# Replacing residues in a nanobody against a Streptomyces STAS domain

The starting design was a 118-residue nanobody (VHH), modelled against a helix and the neighboring loops of a STAS domain-containing protein from Streptomyces.

Target sequence: MSLDEAVLPRPASSADGGGEPPYDRIDGRVSGAVAVVQYEHDGAWVVVAYGSYDMDTIAPLEGALLTAARERPKVVLDASGVTFADSTFLNLLIRVHTATTLRVAAPRAQLRRLFEITGTDSVLGVRATVEDAVVS

Starting nanobody: EVQLVESGGGLVQPGRSLTLSCAASGFTVSTYDMGWYRQAPGKQRELVAAILGSLPSYADSVKGRFTISRDNAKNSIYLQMNSLRPEDTALYYCAARDPDKPGGMSYWGQGTQVTVSS

Computed backbone of the complex, before any changes:
């Protein structure tokens, strides 16, 4: 069981890495406690996405990405843990793209297919790894 | 020198339509990601519509009512705004993203006011 499955979309968390690290303890009484994992890597701000994203689950990632886009000159979305995404996720990435330099790292097959069928792979900066996304 | 000049704003009644225009100079509109933003008093500027390559994208609040388009012959983009509502009242800006520069939108127009009031 990978750590990726332990990071679930949840209510908004700290926007800049000054907040708590990922919080995946499941205590049903902790509303809004799950932080989106974020860190700085060589001048880029990395935001980590995990699990399944749609209109019902996107809010914590949306908050983190839009805040990062306002504050950072380069944002890398680590998509290695994304198992499902729909047009809600894609529209969020487009908004981030217009606000800052965005790179999308390590998307899995379903997300790559979404980019291909929508034509967004030609406009989004997709990279095979986080390391490639940081430097290019 | 890059310039973006918006026009077409005005005062209209709810339910009516307006077309905003943005004339670009100093670059070719087909080579830049471009968009329309709006800012109401006391609010942050928000993306309304963008055209990225050939792909249009819209804020949820305007989908089905607004259409962005590009006219390469006139080196311009447009925003067709239908079924206008009072909450669409804002200063509308055209913006362009230089593909050779880091970050988001690099160039901004001065804005054109749209006021929707009964």
């Amino acid at each position: 069981m990978s750590l990726d499955e332990a990071v679930l979309p949840r209510p908004a968390s700290s926007a800049d890495g000054g907040g708590e690290p990922p919080y995946d303890r499941i205590d049903g009484r902790v509303s809004g406690a799950v932080a989106v994992v974020q860190y700085e890597h060589d001048g880029a701000w990395v935001v980590v996405a995990y699990g399944s994203y749609d209109m019902d689950t996107i809010a914590p990632l949306e908050g983190a990405l839009l805040t990062a886009a306002r504050e950072r000159p380069k944002v890398v979305l680590d998509a290695s843990g994304v198992t499902f995404a729909d047009s809600t996720f894609l529209n969020l990435l487009i908004r981030v793209h217009t606000a800052t330099t965005l790179r999308v790292a390590a998307p899995r097959a379903q997300l790559r297919r979404l980019f291909e069928i929508t034509g967004t792979d030609s406009v989004l900066g997709v990279r095979a790894t986080v390391e490639d996304a940081v430097v290019s | 020198e890059v310039q973006l000049v918006e026009s077409g704003g005005g005062l209209v009644q709810p339910g009516r339509s307006l077309t905003l225009s943005c004339a670009a100079s100093g670059f070719t509109v087909s080579t830049y990601d471009m968009g329309w933003y709006r800012q109401a008093p006391g609010k942050q500027r928000e993306l309304v519509a963008a055209i990225l390559g050939s792909l249009p994208s819209y804020a949820d609040s305007v989908k089905g009512r607004f259409t962005i388009s590009r006219d390469n012959a006139k080196n311009s983009i447009y925003l067709q705004m239908n079924s206008l509502r009072p909450e669409d009242t804002a200063l509308y800006y055209c913006a362009a993203r230089d593909p050779d520069k880091p970050g988001g939108m690099s160039y901004w127009g001065q804005g054109t006011q749209v006021t929707v009031s009964s």

Numbering runs sequentially along each chain and follows no antibody scheme. All structures and binding outcomes here were computed, with nothing measured.

The nanobody's CDR2 supplied a mostly nonpolar patch: L52 lay against target I94, H97 and V123, L55 against target T120, and S57 against target I94. D33 in CDR1 hydrogen-bonded to target H97. From the framework, Y37 hydrogen-bonded to target T98 and L47 leaned on target R95. In CDR3, the backbones of G103 and M105 bonded to target T101 and T98, respectively.

## Step 1: L55D

With L55D introduced, the predicted affinity for the target fell. The CDR2 leucine had rested on target T120, and the variant could not be placed reliably. Aspartate is shorter and costly to remove from water, so it probably substituted poorly for that nonpolar contact. The starting design remained the baseline.

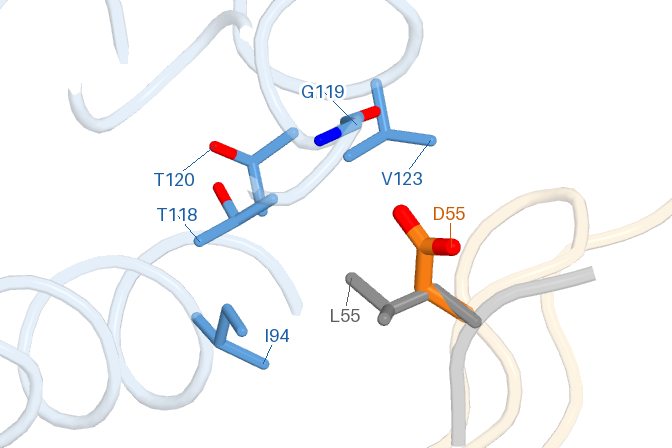
L55D laid onto the earlier pose near target I94, T118, T120 and V123, with the old side chain gray, the new one orange and target residues blue. Each close-up shows one of several predicted models, with close polar atoms joined by dashes; some don't hold up in repeat predictions, and the text doesn't count them.

## Step 2: D33H

Honestly, the D33H mutant looked like a step backward in the prediction. The CDR1 aspartate had hydrogen-bonded to target H97, whereas histidine gave no trustworthy pose. Its bulkier ring may have fitted badly beside the target's own histidine.

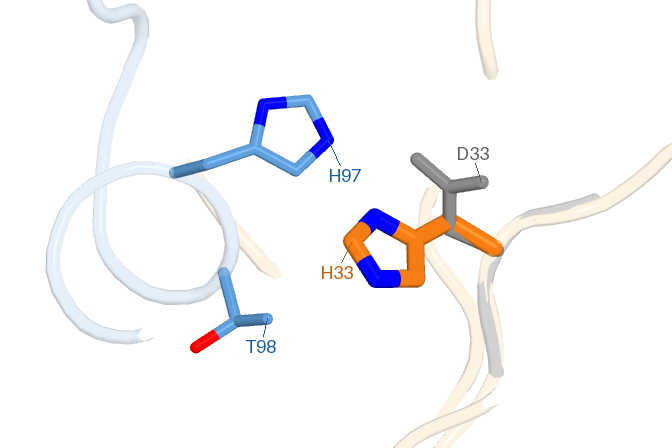
D33H overlaid on the earlier pose, beside target H97 and T98.

## Step 3: D33R, A50F and G103N

For the variant with D33R, A50F and G103N, the computed result was a loss of binding relative to the baseline. D33 had bonded to target H97, A50 in CDR2 had grazed target T98, and the G103 backbone had bonded to target T101. Every replacement added bulk, so crowding was plausible, but no dependable pose emerged and the blame could not be divided.

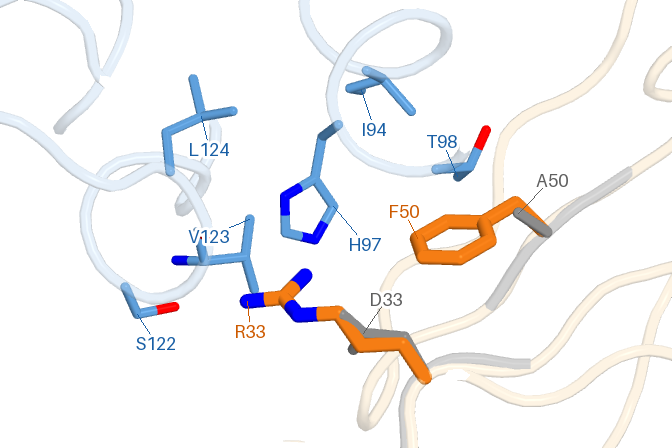
D33R and A50F laid onto the earlier pose, near target I94, H97, T98 and V123.

## Step 4: R97K

Following R97K, the target was predicted to be bound far better than by the baseline. The CDR3 arginine had only brushed target H97, T100 and T101. Lysine settled against target H97 and hydrogen-bonded to the backbones of target H97 and T100. Its compact ammonium group probably suited the carbonyls at the helix end better than a broad guanidinium did.

Elsewhere, binder L55 reached target L3, and binder K63 formed a salt bridge with target D4. This variant became the baseline.

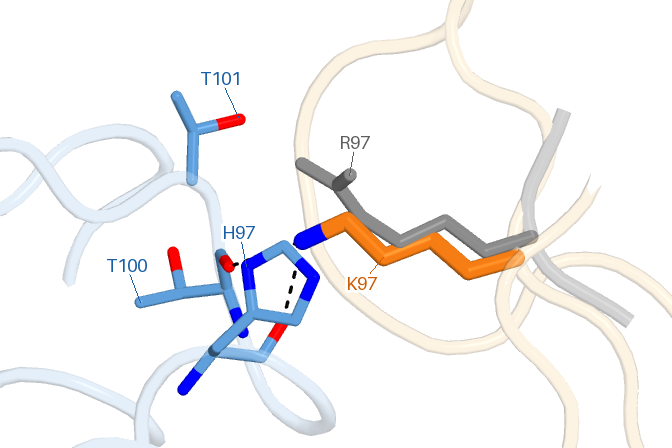
R97K beside target H97, T100 and T101.

## Step 5: Y32E and K101A

When the binder took on Y32E and K101A, its modelled engagement with the target was severely impaired. Neither Y32 in CDR1 nor K101 in CDR3 had held a steady target contact, and the variant had no reliable placement. The contacts did not explain the loss.

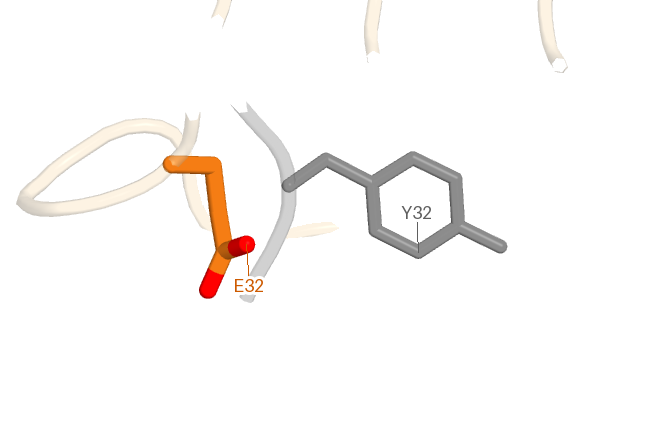
Y32E, with no target residue close enough to draw.

## Step 6: P56S

With P56S in place, predicted affinity rose sharply. The CDR2 proline had rested against target S2. Serine instead made backbone-to-backbone hydrogen bonds with target M1 and L3, while binder S54 paired with the backbone of target M1. Proline lacks an amide hydrogen and restricts the chain, so removing it plausibly let CDR2 pair with the target's N-terminus. P56S joined R97K in the baseline.

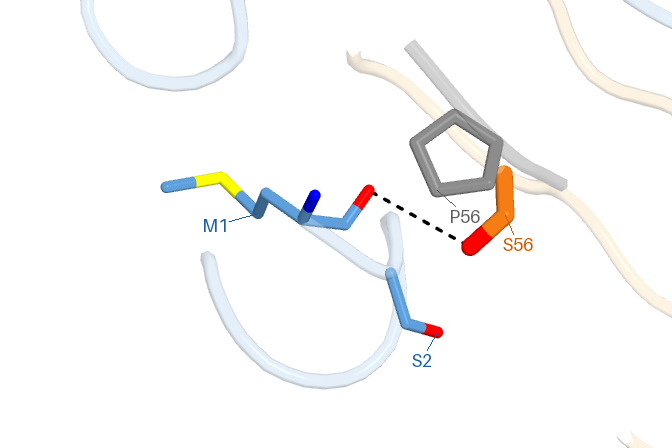
P56S next to target M1 and S2.

## Step 7: D33L

Frankly, the modelled D33L mutant looked like a large setback. Leucine traded the hydrogen bond to target H97 for nonpolar contact with target H97 and T98, and the pose shifted. Binder L52 gained target T120 and L124, and the S54 backbone switched from target M1 to T118. However, binder Y37 lost its bond to target T98, and S56 its bond to target L3. In this background, the new contacts apparently did not repay the broken ones.

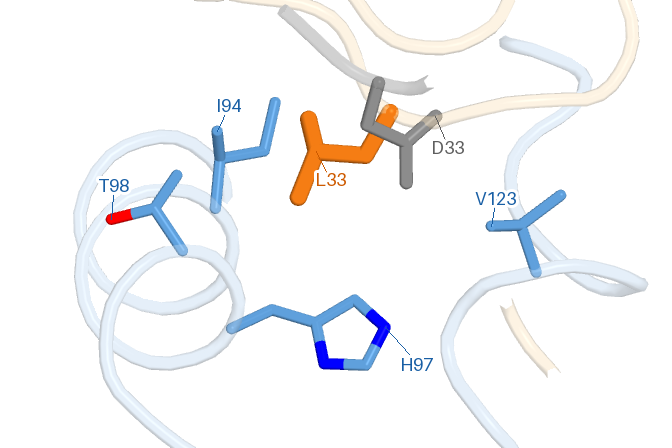
D33L among target I94, H97, T98 and V123.

## Step 8: S57Y

For S57Y, predicted binding came out below the baseline. The CDR2 serine had hydrogen-bonded to target N91 and touched I94. Tyrosine spread across target N91, I94 and R95, and binder L47 gained target T98, but S54 and S56 lost their backbone bonds to the target's N-terminus. Covering more helix seemed to cost more than it returned here.

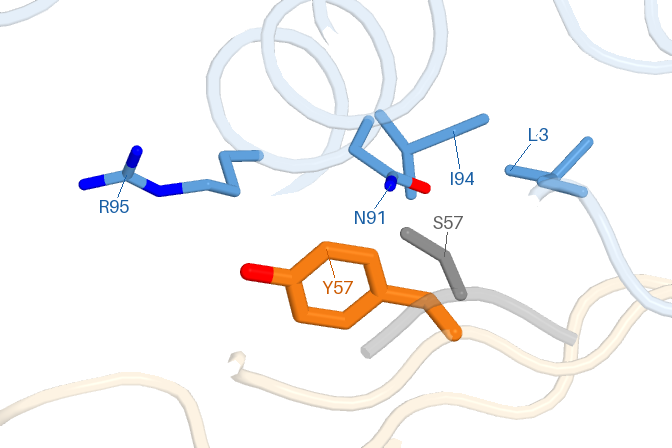
S57Y with target L3, N91, I94 and R95.

## Step 9: P99T

After P99T, the target was expected to be bound about as well as by the baseline. Neither residue at this CDR3 position held a steady target contact. Binder K97 lost its bond to the backbone of target T100, with little apparent consequence. The replacement was not kept.

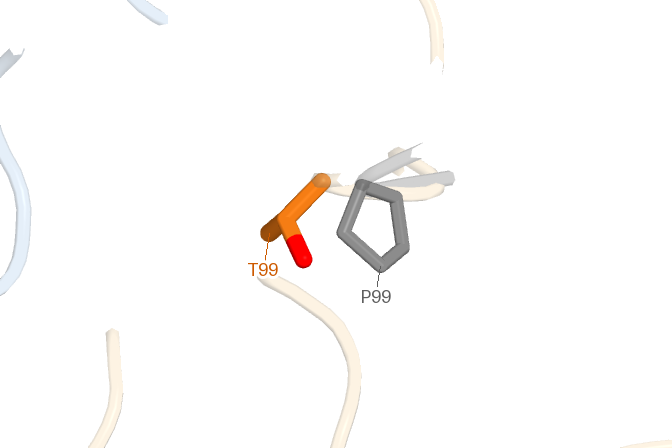
P99T, with no target residue near enough to show.

## Step 10: Y32E, S57Y and P99T

Once the binder took on Y32E, S57Y and P99T, its predicted engagement was greatly weakened. E32 and T99 made no lasting target contact. Y57 again exchanged serine's hydrogen bond for contact along target N91, I94 and R95, while binder S56 lost its bond to target L3. The drop exceeded that of S57Y alone, suggesting a further cost from the accompanying replacements.

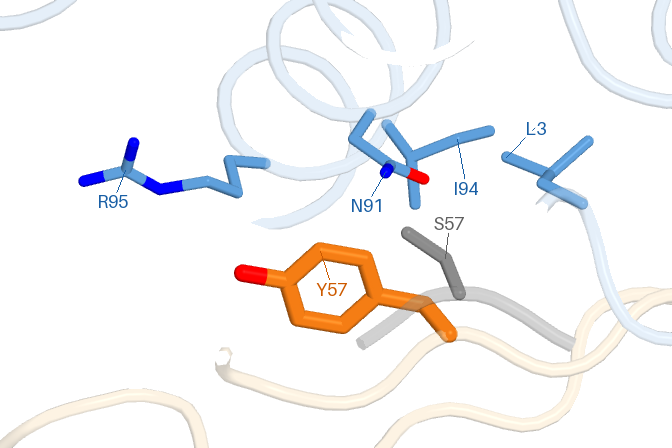
S57Y in the combined variant, near target L3, N91, I94 and R95.

## Step 11: Y32E

With Y32E introduced alone, computed affinity fell. Neither tyrosine nor glutamate engaged the target steadily, so the contacts offered no explanation. The ring may have supported the binder's own loops, or the added charge may have been unfavorable. Either way, Y32E probably contributed to the larger losses in steps 5 and 10.

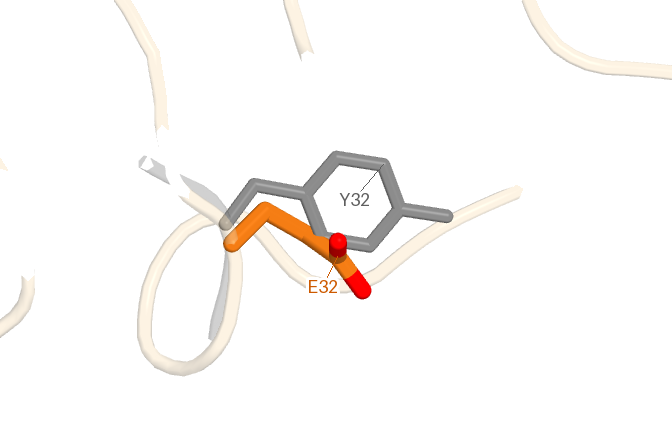
Y32E alone, with no target residue within drawing range.

## Step 12: S54G, S57G and Y58N

The mutant carrying S54G, S57G and Y58N looked like a long step backward in the model. In CDR2, S54 had bonded to target M1, S57 had engaged target N91 and I94, and Y58 had skimmed target S2, D4 and N91. None of the new residues kept a steady contact. Binder S56 also lost its backbone bonds, and K63 its packing against target D4. Smaller side chains and a floppier loop could both have mattered, though no single replacement was isolated.

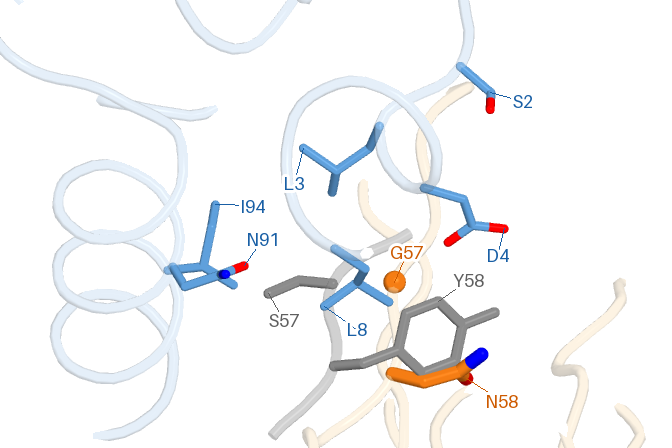
S57G and Y58N near target S2, L3, D4, N91 and I94.

## Step 13: G104N

For G104N, the predicted result was a heavy loss of binding. This CDR3 glycine had sat lightly against target H97, T98, A99 and T100, and asparagine left no convincing pose. There may have been no room for a side chain, or the loop may have needed backbone angles that glycine adopts most easily.

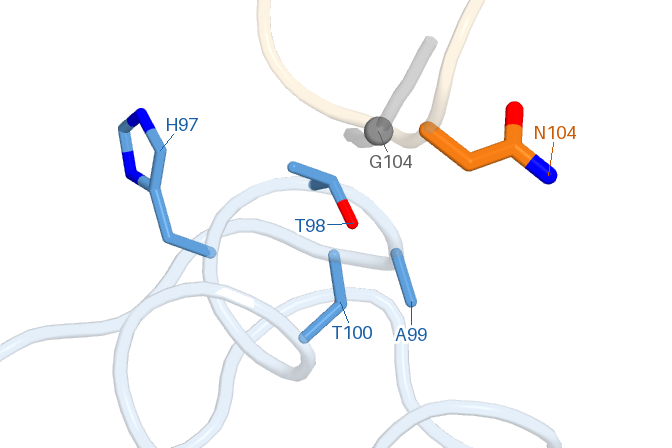
G104N beside target H97, T98, A99 and T100.

## Step 14: L55Y and S57Y

Following L55Y and S57Y, the target was predicted to be bound better than by the baseline. L55 had touched target L3, G119 and T120. Y55 lay against target L90, I94, T118 and T120 and hydrogen-bonded to target N91, a mixed surface suited to a ring with a polar tip. Y57 covered target N91, I94 and R95, and binder L47 gained target T98.

The backbone bonds to the target's N-terminus disappeared, as in step 8. Since S57Y alone had lost to this same baseline, adding L55Y made the difference, although it was never tried by itself. Both tyrosines were carried forward.

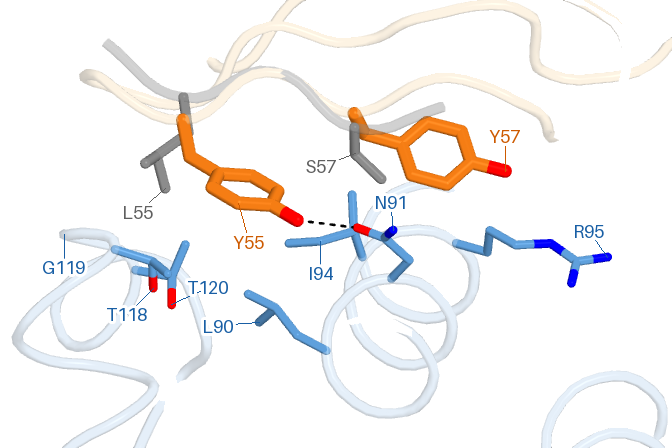
L55Y and S57Y with target L90, N91, I94, R95, T118 and T120.

## Step 15: Y57W

When the binder took on Y57W, its modelled engagement was impaired. Tryptophan kept the contacts with target N91, I94 and R95 and added a hydrogen bond to N91, but binder Y55 lost its own bond to that residue and its contact with target L90. The larger ring probably disturbed its neighbor. Gains by binder L52 at target H97, and by the G103 backbone at target P73 and T101, did not compensate.

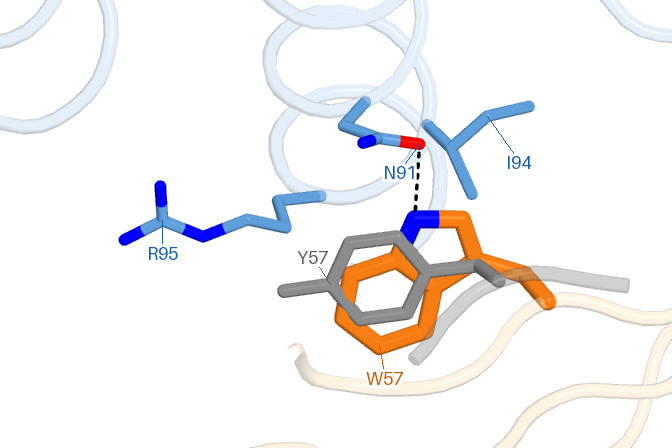
Y57W against target N91, I94 and R95.

## Step 16: D33L, S54N and P99T

With D33L, S54N and P99T introduced together, predicted affinity rose. L33 gave up aspartate's bond to target H97 and rested on target T98. Where proline had made no steady contact, T99 now touched and hydrogen-bonded to target H97, bonded through its backbone to target R103, and bonded to the backbone of target V123. N54 paired its backbone with target T118, which serine had only grazed.

Binder L52 gained target T120 and L124. In exchange, L47 left target R95, Y55 left target T120, and K97 lost a hydrogen bond to target H97.

On an earlier baseline, D33L had hurt badly and P99T had been neutral. Threonine may have taken over as the partner of target H97 once aspartate was gone, but no variant isolated that effect. All three replacements entered the baseline.

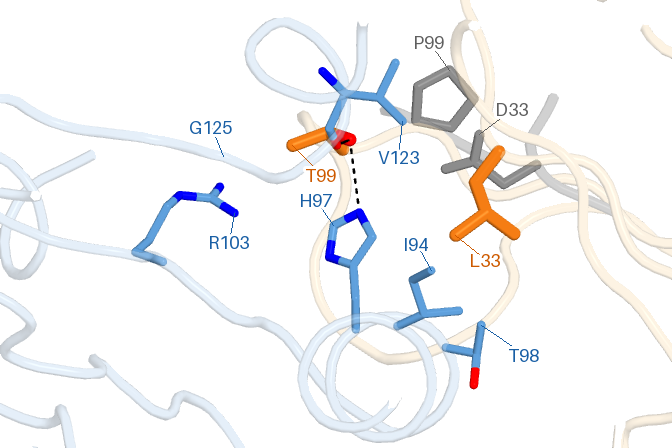
D33L and P99T with target I94, H97, T98, R103 and V123.

## Step 17: A50Y and G103D

Honestly, the A50Y and G103D mutant looked like a major setback in the prediction. A50 had just reached target I94, and the G103 backbone had bonded to target T101. The variant could not be positioned with confidence. As in step 3, both small residues had been enlarged together, suggesting limited room without showing which site mattered.

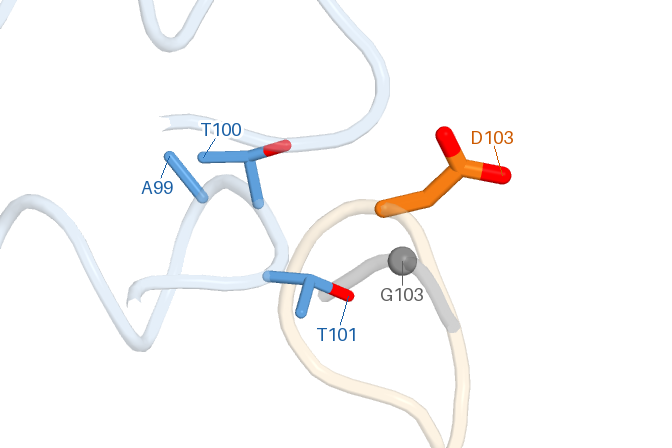
G103D near target A99, T100 and T101.

## Step 18: L33F

For L33F, computed binding fell short of the baseline. Leucine had touched target T98, while phenylalanine also reached target I94 and H97. Binder T99, however, lost its hydrogen bond to target H97. The ring probably intruded on that polar pairing, and leucine was retained.

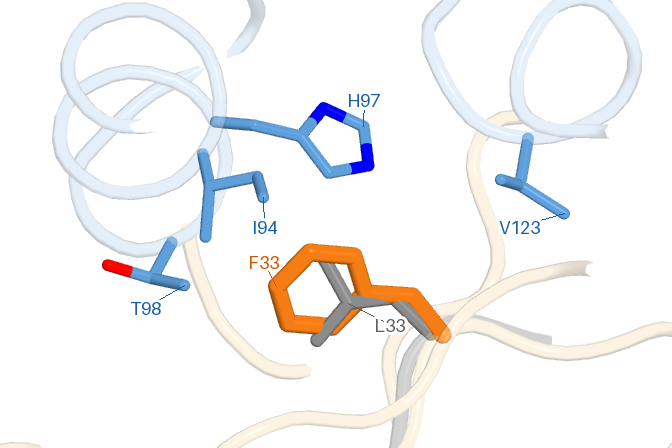
L33F among target I94, H97, T98 and V123.

## What this target wants from a binder

The best design came from step 16 and carried D33L, S54N, L55Y, P56S, S57Y, R97K and P99T. It had a confidently modelled interface and was predicted to bind far better than the start.

Final nanobody: EVQLVESGGGLVQPGRSLTLSCAASGFTVSTYLMGWYRQAPGKQRELVAAILGNYSYYADSVKGRFTISRDNAKNSIYLQMNSLRPEDTALYYCAAKDTDKPGGMSYWGQGTQVTVSS

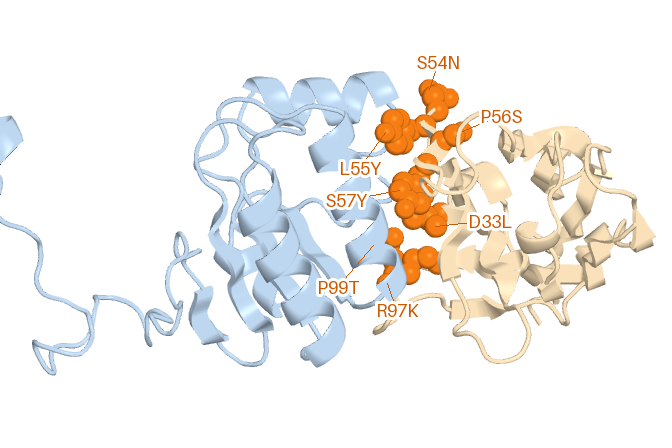
The whole final complex, with the target pale blue, the binder pale orange and side chains that differ from the start as orange spheres.

The predictions favored a nonpolar, aromatic CDR2 around target I94. That meant leucine at binder position 52, tyrosines together at 55 and 57, and a backbone bond from position 54 to target T118. Serine beat proline at 56, although its bonds to the target's N-terminus did not persist.

Around target H97, they favored well-placed hydrogen bonding from binder K97 and T99. Binder position 33 depended on context: aspartate was preferred at first, and leucine succeeded only alongside N54, T99 and the tyrosines. Binder L33, L47 and M105 surrounded target T98, while the G103 and M105 backbones anchored CDR3.

On the binder, the predictions argued against rings at 33, acidic residues at 32 or 55, tryptophan at 57, asparagine at 104, stripping down CDR2, and enlarging 50 and 103 together. Extra contact often came at the price of hydrogen bonds elsewhere, so each replacement was best judged together with its neighbors.